# Refining a minibinder against thymidylate synthase

Target, thymidylate synthase: MKEHNILIIANRREFRAWFEAHHANERECWVEVKRGRPVDDQHFWYLDAVEEALCFGWIDSRHKLIDGKRMQCFTPRKRNSPWTELNKERVRRLERLGLMTDAGRKVLPPMGVRSFKIDKDVETALKSARVWTTFKSFPSLYQRIRAYNVAFYKTRDKGMYEQTLLHFITETKAGRMFGEWNDYGRLLDH

Starting minibinder, 64 residues: MEKELREEFEDFLDEQDYDSEERAMLKDLFDFQLRKAREAGKLTSSELYQFMRKLLVRRKARRR

The binder met the target mainly through the second of its three helices. At one end of the site, binder D11, D14, D17 and S20 made polar contacts with target strand residues D60, R62, H63 and R70. Further along, binder M25, L29 and F32 lay against a helical target surface that included N149, M160, Q163 and H167.

All structures and binding effects described here came from model predictions, so experiments might tell a different story.

## 1. F32->Q

Replacing F32 with glutamine was expected to hurt binding. In the starting design, this helix 2 ring rested on target L166, H167 and T170. Glutamine stayed against H167 and hydrogen-bonded to target Q163, but it left L166 and T170, the pose shifted, and binder Q33 lost its own bond to Q163. The new hydrogen bonds apparently could not make up for a broad nonpolar ring.

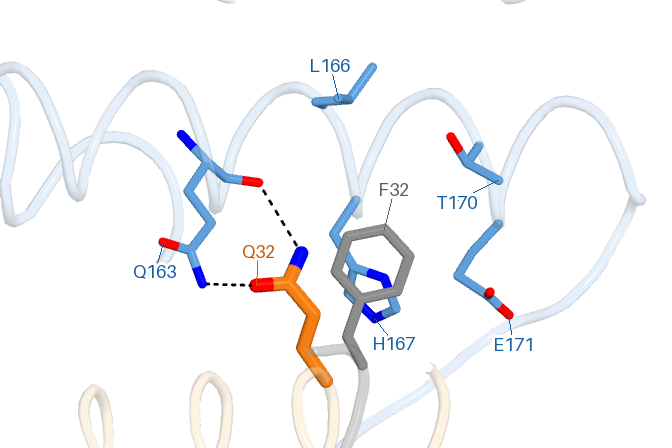
F32->Q beside target Q163, L166, H167 and T170, with the old side chain in gray, the new one in orange and target residues in blue. Only one of the repeated predictions is pictured each time, with dashes for its possible hydrogen bonds; a bond that most other predictions lack is treated as absent in the text.

## 2. R59->L and R63->S

Together, R59->L and R63->S left predicted binding about the same. In helix 3, binder R59 had leaned on target Y153, whereas leucine settled against target M160. Position 63 had no lasting contact as either residue. One packing contact seemed to have been traded for another of similar worth, and the starting design was kept.

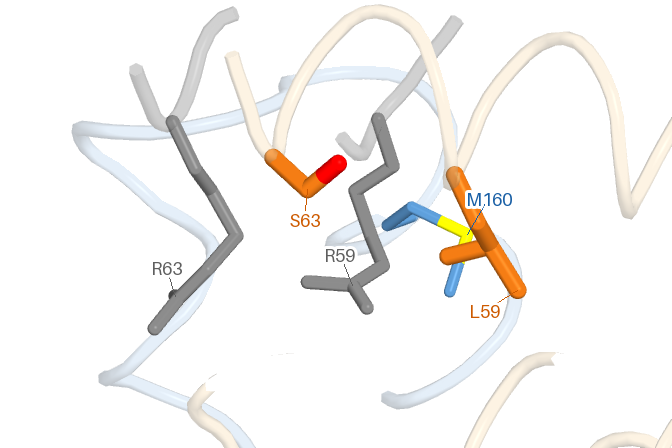
R59->L and R63->S with target M160, the old binder superimposed on the new pose.

## 3. E21->N and F32->L

The variant with E21->N and F32->L was expected to be a weaker binder. It altered both ends of helix 2, where E21 had formed a salt bridge with target R90 and F32 had covered target L166, H167 and T170. The variant could not be placed reliably on the target, so its contacts offered no explanation, and neither replacement could be blamed alone.

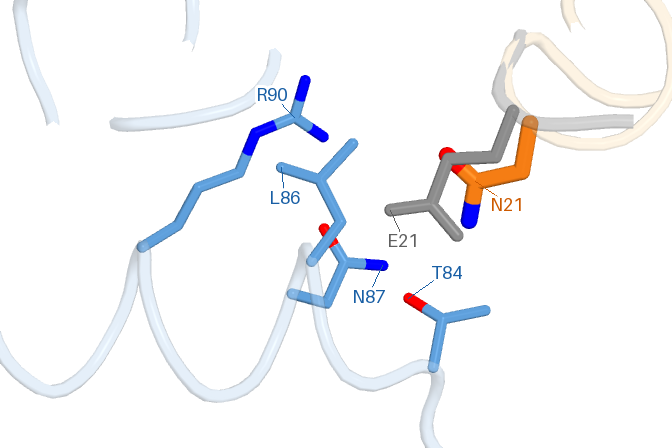
E21->N near target T84, L86, N87 and R90, the variant superimposed on the earlier design's pose.

## 4. E21->H

The predicted effect of E21->H was positive. Glutamate, near the start of helix 2, had engaged target T84, L86, N87 and R90. Histidine gave up the salt bridge, remained against T84, and reached target Y148 and F152 while hydrogen-bonding to target N149. Binder M25 also gained target Y153 and binder D19 met target S61, although binder S20 lost some contact with target Y46 and D60.

Histidine offers both a flat ring and hydrogen-bonding nitrogens, which probably suited this mix of aromatic and polar neighbors. This variant became the best design so far, and H21 was carried forward.

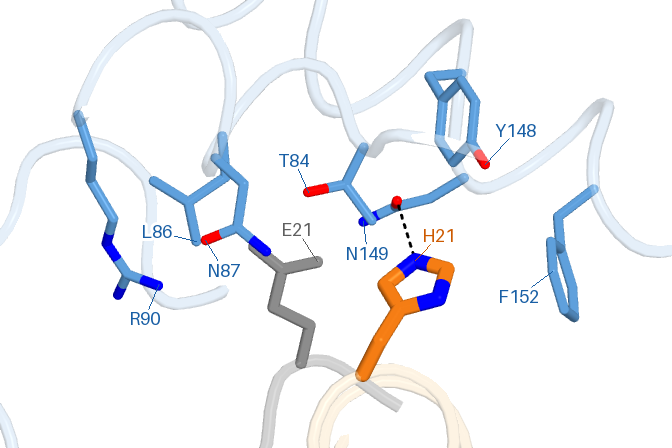
E21->H among target T84, R90, Y148, N149 and F152.

## 5. R58->Y

R58->Y was predicted to make little difference against the H21 design. Arginine had no persistent partner at this helix 3 position, while tyrosine lay across target Y153, D157 and M160. However, binder L29 lost its contact with M160, which may have offset the gain. The replacement was not kept.

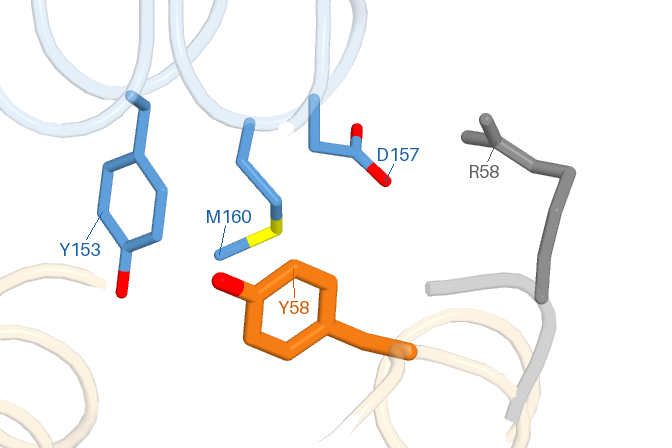
R58->Y with target Y153, D157 and M160, the old binder superimposed on the new pose.

## 6. S20->P

For S20->P, the predicted effect was neutral. Serine had hydrogen-bonded to target D60, and proline instead nestled against target D60 and S61. Binder D19 left S61, and binder H21 lost its bond to target N149. Proline often fits the first turn of a helix, which could explain why it was tolerated here, but serine stayed.

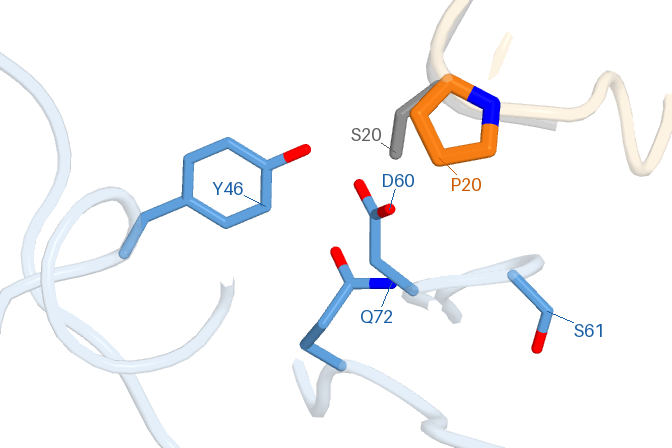
S20->P near target Y46, D60, S61 and Q72.

## 7. M25->L and R58->Y

Combining M25->L with R58->Y was expected neither to help nor to hurt. In the middle of helix 2, leucine touched the same target residues as methionine: N149, F152 and Y153. Tyrosine again covered target Y153, D157 and M160, while binder L29 lost M160 and binder H21 lost its bond to N149. Since R58->Y alone had been neutral, leucine appeared to be an adequate substitute on this largely aromatic patch. Neither replacement was retained.

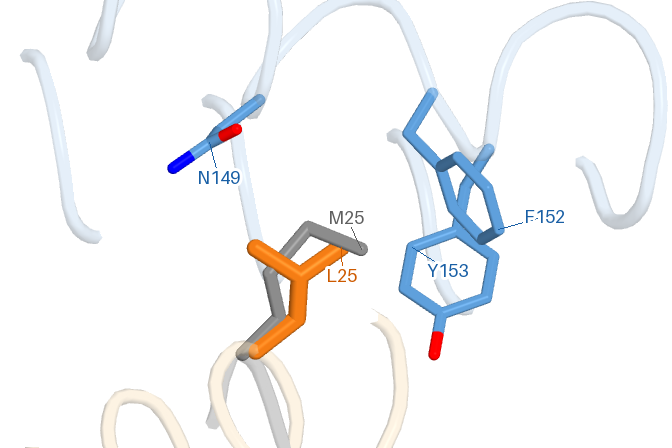
M25->L against target N149, F152 and Y153.

## 8. S20->P and R58->Y

The variant pairing S20->P with R58->Y was expected to bind about as well as the best design so far. Proline again exchanged a hydrogen bond for packing against target D60 and S61, and tyrosine reached target Y153 and D157. Binder D19 left S61, and binder H21 and R23 lost their bonds to target N149 and H63, respectively. Two individually neutral replacements did not add up to a gain.

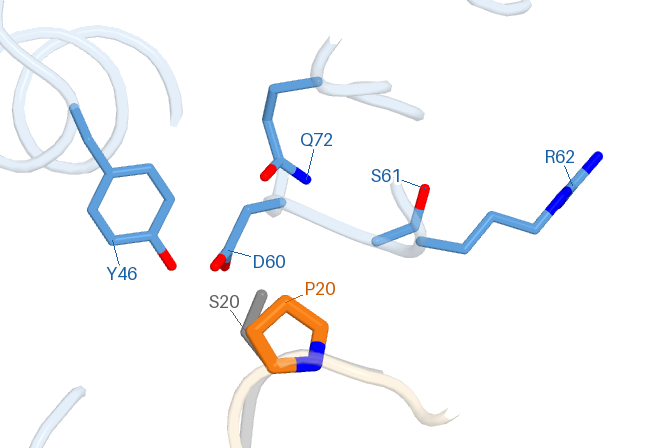
S20->P beside target Y46, D60, S61 and R62.

## 9. H21->G and L29->I

H21->G with L29->I was predicted to diminish binding. Glycine only grazed target T84, abandoning the histidine's contacts with target Y148, N149 and F152. Further along helix 2, isoleucine kept target M160 but lost target Q163. The pose shifted, rearranging contacts along the target strand. Losing the ring was a plausible cause, though both new residues also favor a helix less than those they replaced, and their effects were not separated.

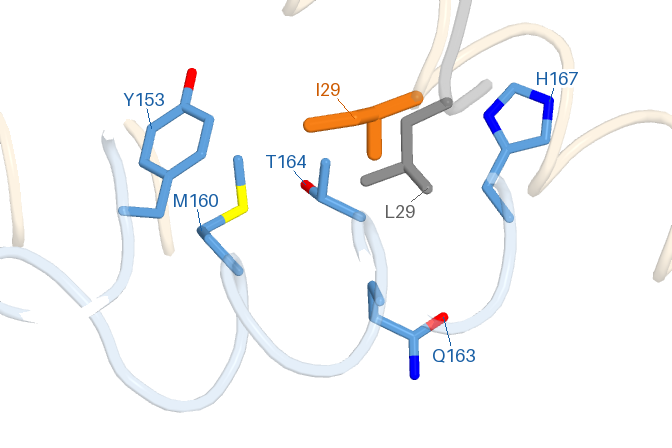
L29->I near target Y153, M160, Q163, T164 and H167.

## 10. F32->L and R62->K

The predicted effect of F32->L with R62->K was negative. Leucine kept target H167 but exchanged target L166 and T170 for E171 and F178. Binder position 62, late in helix 3, only skimmed the target as either residue. Among other changes, binder H21 lost its bond to target N149, and binder L29 moved from target M160 to H167. Alongside variants 1 and 3, this suggested that phenylalanine filled its site better than smaller side chains, although leucine was never tested alone.

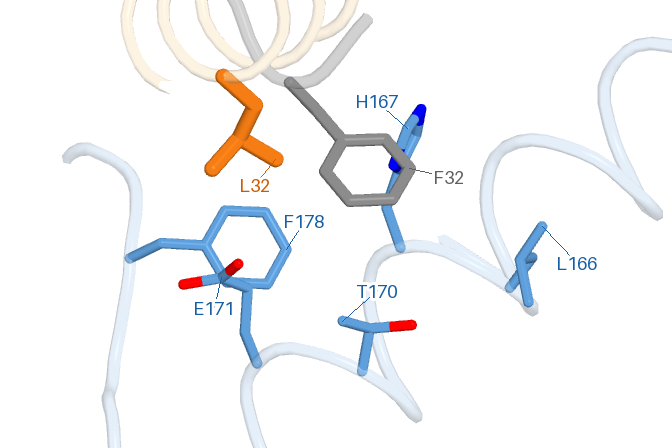
F32->L among target L166, H167, T170, E171 and F178.

## 11. Q33->K and K54->E

Q33->K together with K54->E was predicted to boost binding. On helix 2, lysine preserved the hydrogen bond that glutamine had made to target Q163. On helix 3, K54 had lacked a regular partner, but glutamate also bonded to Q163. Binder R58 settled onto target G159 and M160, while binder D19 and R23 drew away from target S61 and H63.

A glutamine amide can accept a hydrogen bond from lysine and donate one to glutamate, so the pair may have held Q163 from both helices. The credit could not be divided between them. K33 and E54 joined H21 in the best design so far.

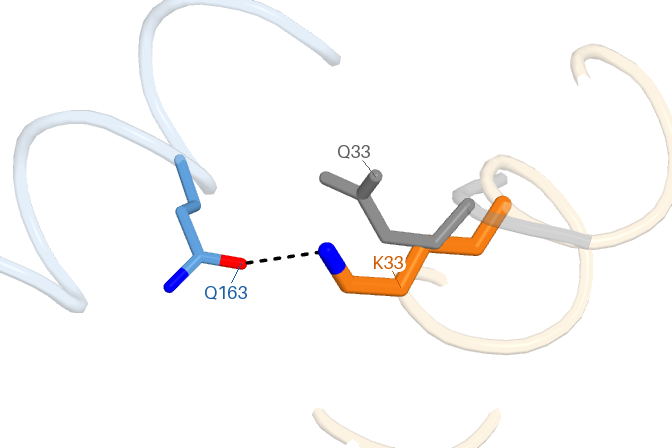
Q33->K beside target Q163.

## 12. S20->P and M25->L

On this new background, S20->P and M25->L left predicted binding essentially unchanged. Proline traded serine's hydrogen bonds with target Y46 and D60 for packing against target D60 and S61. Leucine again matched methionine on target N149, F152 and Y153. Both replacements still seemed tolerable, and neither was adopted.

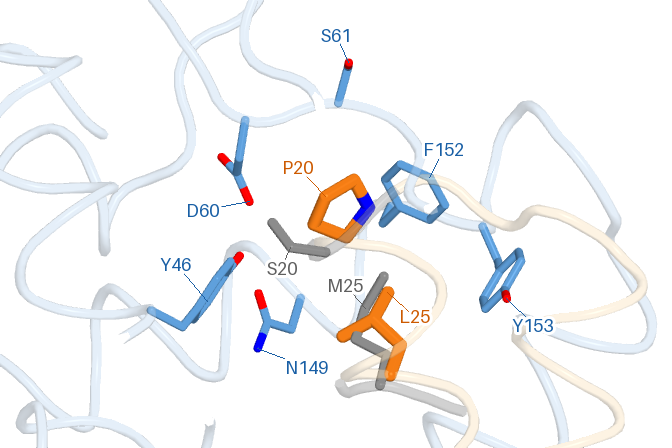
S20->P and M25->L with target Y46, D60, S61, N149, F152 and Y153.

## 13. Y18->H and D19->N

With Y18->H and D19->N, the variant was expected to be a much weaker binder. These residues, in the loop between helices 1 and 2, had only brushed target R62 and S61. Histidine remained peripheral, and asparagine sat more firmly on S61. Elsewhere, binder E22 lost both its hydrogen bond and its packing with target Y153, binder R58 left target G159, and binder L29 regained target M160.

The contacts did not fully explain so large a drop. Aspartate often caps the start of a helix, so the original loop may have helped to position helix 2.

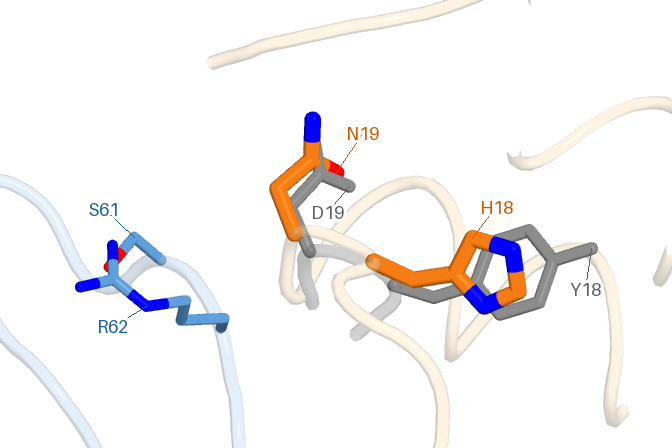
Y18->H and D19->N near target S61 and R62.

## 14. R58->Y and R59->K

R58->Y with R59->K had no appreciable predicted effect. By now, binder R58 lay along target D157, G159 and M160 and formed a salt bridge with D157. Tyrosine gave up that bridge and G159 but added target Y153, and binder R23 returned to target H63. Position 59 had no stable contact before or after. Aromatic packing appeared roughly to balance the lost charge pair, and both arginines stayed.

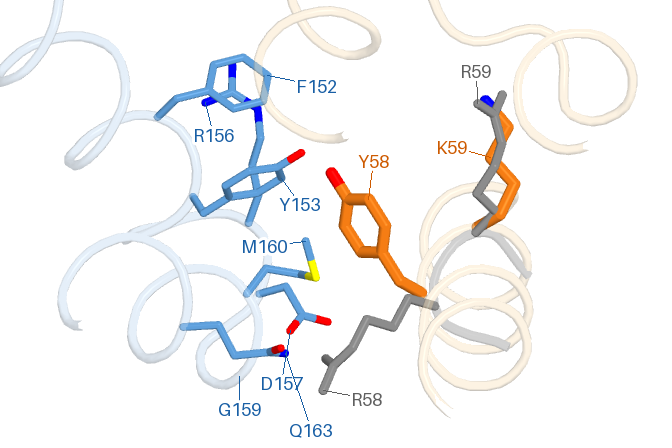
R58->Y and R59->K near target Y153, D157, G159 and M160.

## 15. D17->I and E54->K

D17->I combined with E54->K was expected to hurt. In the binder loop, D17 had rested against target R62, and on helix 3, E54 had bonded to target Q163. Neither new residue held a contact. Binder Y18 took up R62, but binder D11 lost its salt bridge with target R70. The result was consistent with a useful role for E54, though removing an acidic loop residue beside a target arginine could also have mattered.

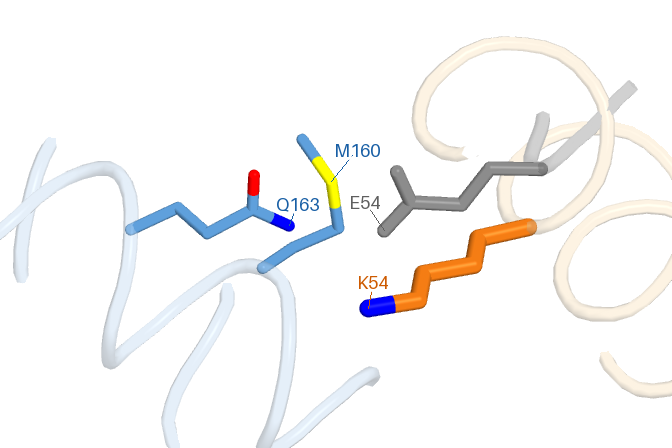
E54->K near target M160 and Q163.

## 16. Y18->W and E22->D

Y18->W with E22->D was predicted to diminish binding. Tryptophan, like tyrosine, made only glancing contact from the loop. On helix 2, E22 had lain against target F152 and Y153 and hydrogen-bonded to Y153, whereas aspartate kept only the bond. Binder H21 also lost target T84 and Y148, and binder M25 lost F152. Glutamate's extra methylene may have supported packing across this patch, but the bulkier loop residue could have contributed too.

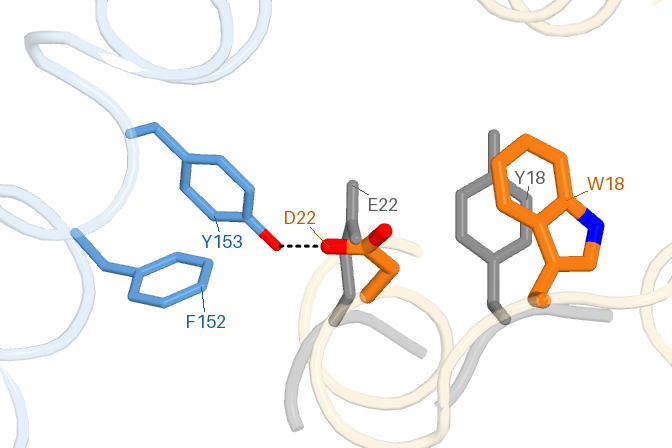
E22->D and Y18->W with target F152 and Y153.

## The final design and what the target favored

The best design overall was variant 11, carrying E21->H, Q33->K and K54->E. It was expected to be a far stronger binder than the starting design, and its interface was modelled with confidence.

Final sequence: MEKELREEFEDFLDEQDYDSHERAMLKDLFDFKLRKAREAGKLTSSELYQFMRELLVRRKARRR

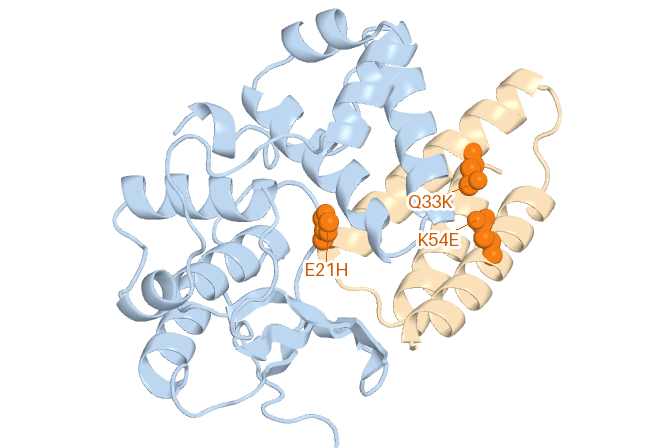
The final complex, with the target in pale blue, the binder in pale orange and the side chains that differ from the start as orange spheres.

The predictions favored a helix 2 with a ring near each end: H21 against target T84, Y148, N149 and F152, and F32 against target H167 and T170. Between them, binder E22 and a nonpolar residue at 25, methionine or leucine, covered target F152 and Y153. Binder K33 and E54 gave target Q163 complementary hydrogen-bond partners, and binder L55 rested on target M160. Salt bridges joined binder D11 and D14 to target R70, binder D28 to target R146, and binder R35 to target E171, although these positions were never varied.

Proline at binder position 20 and tyrosine at 58 were tolerated without predicted gain. The predictions argued against smaller side chains at 32 and, on the evidence of paired replacements only, against glycine or asparagine at 21, aspartate at 22 and lysine at 54. They also favored leaving the binder's D17, Y18 and D19 loop intact, despite its light contact with the target.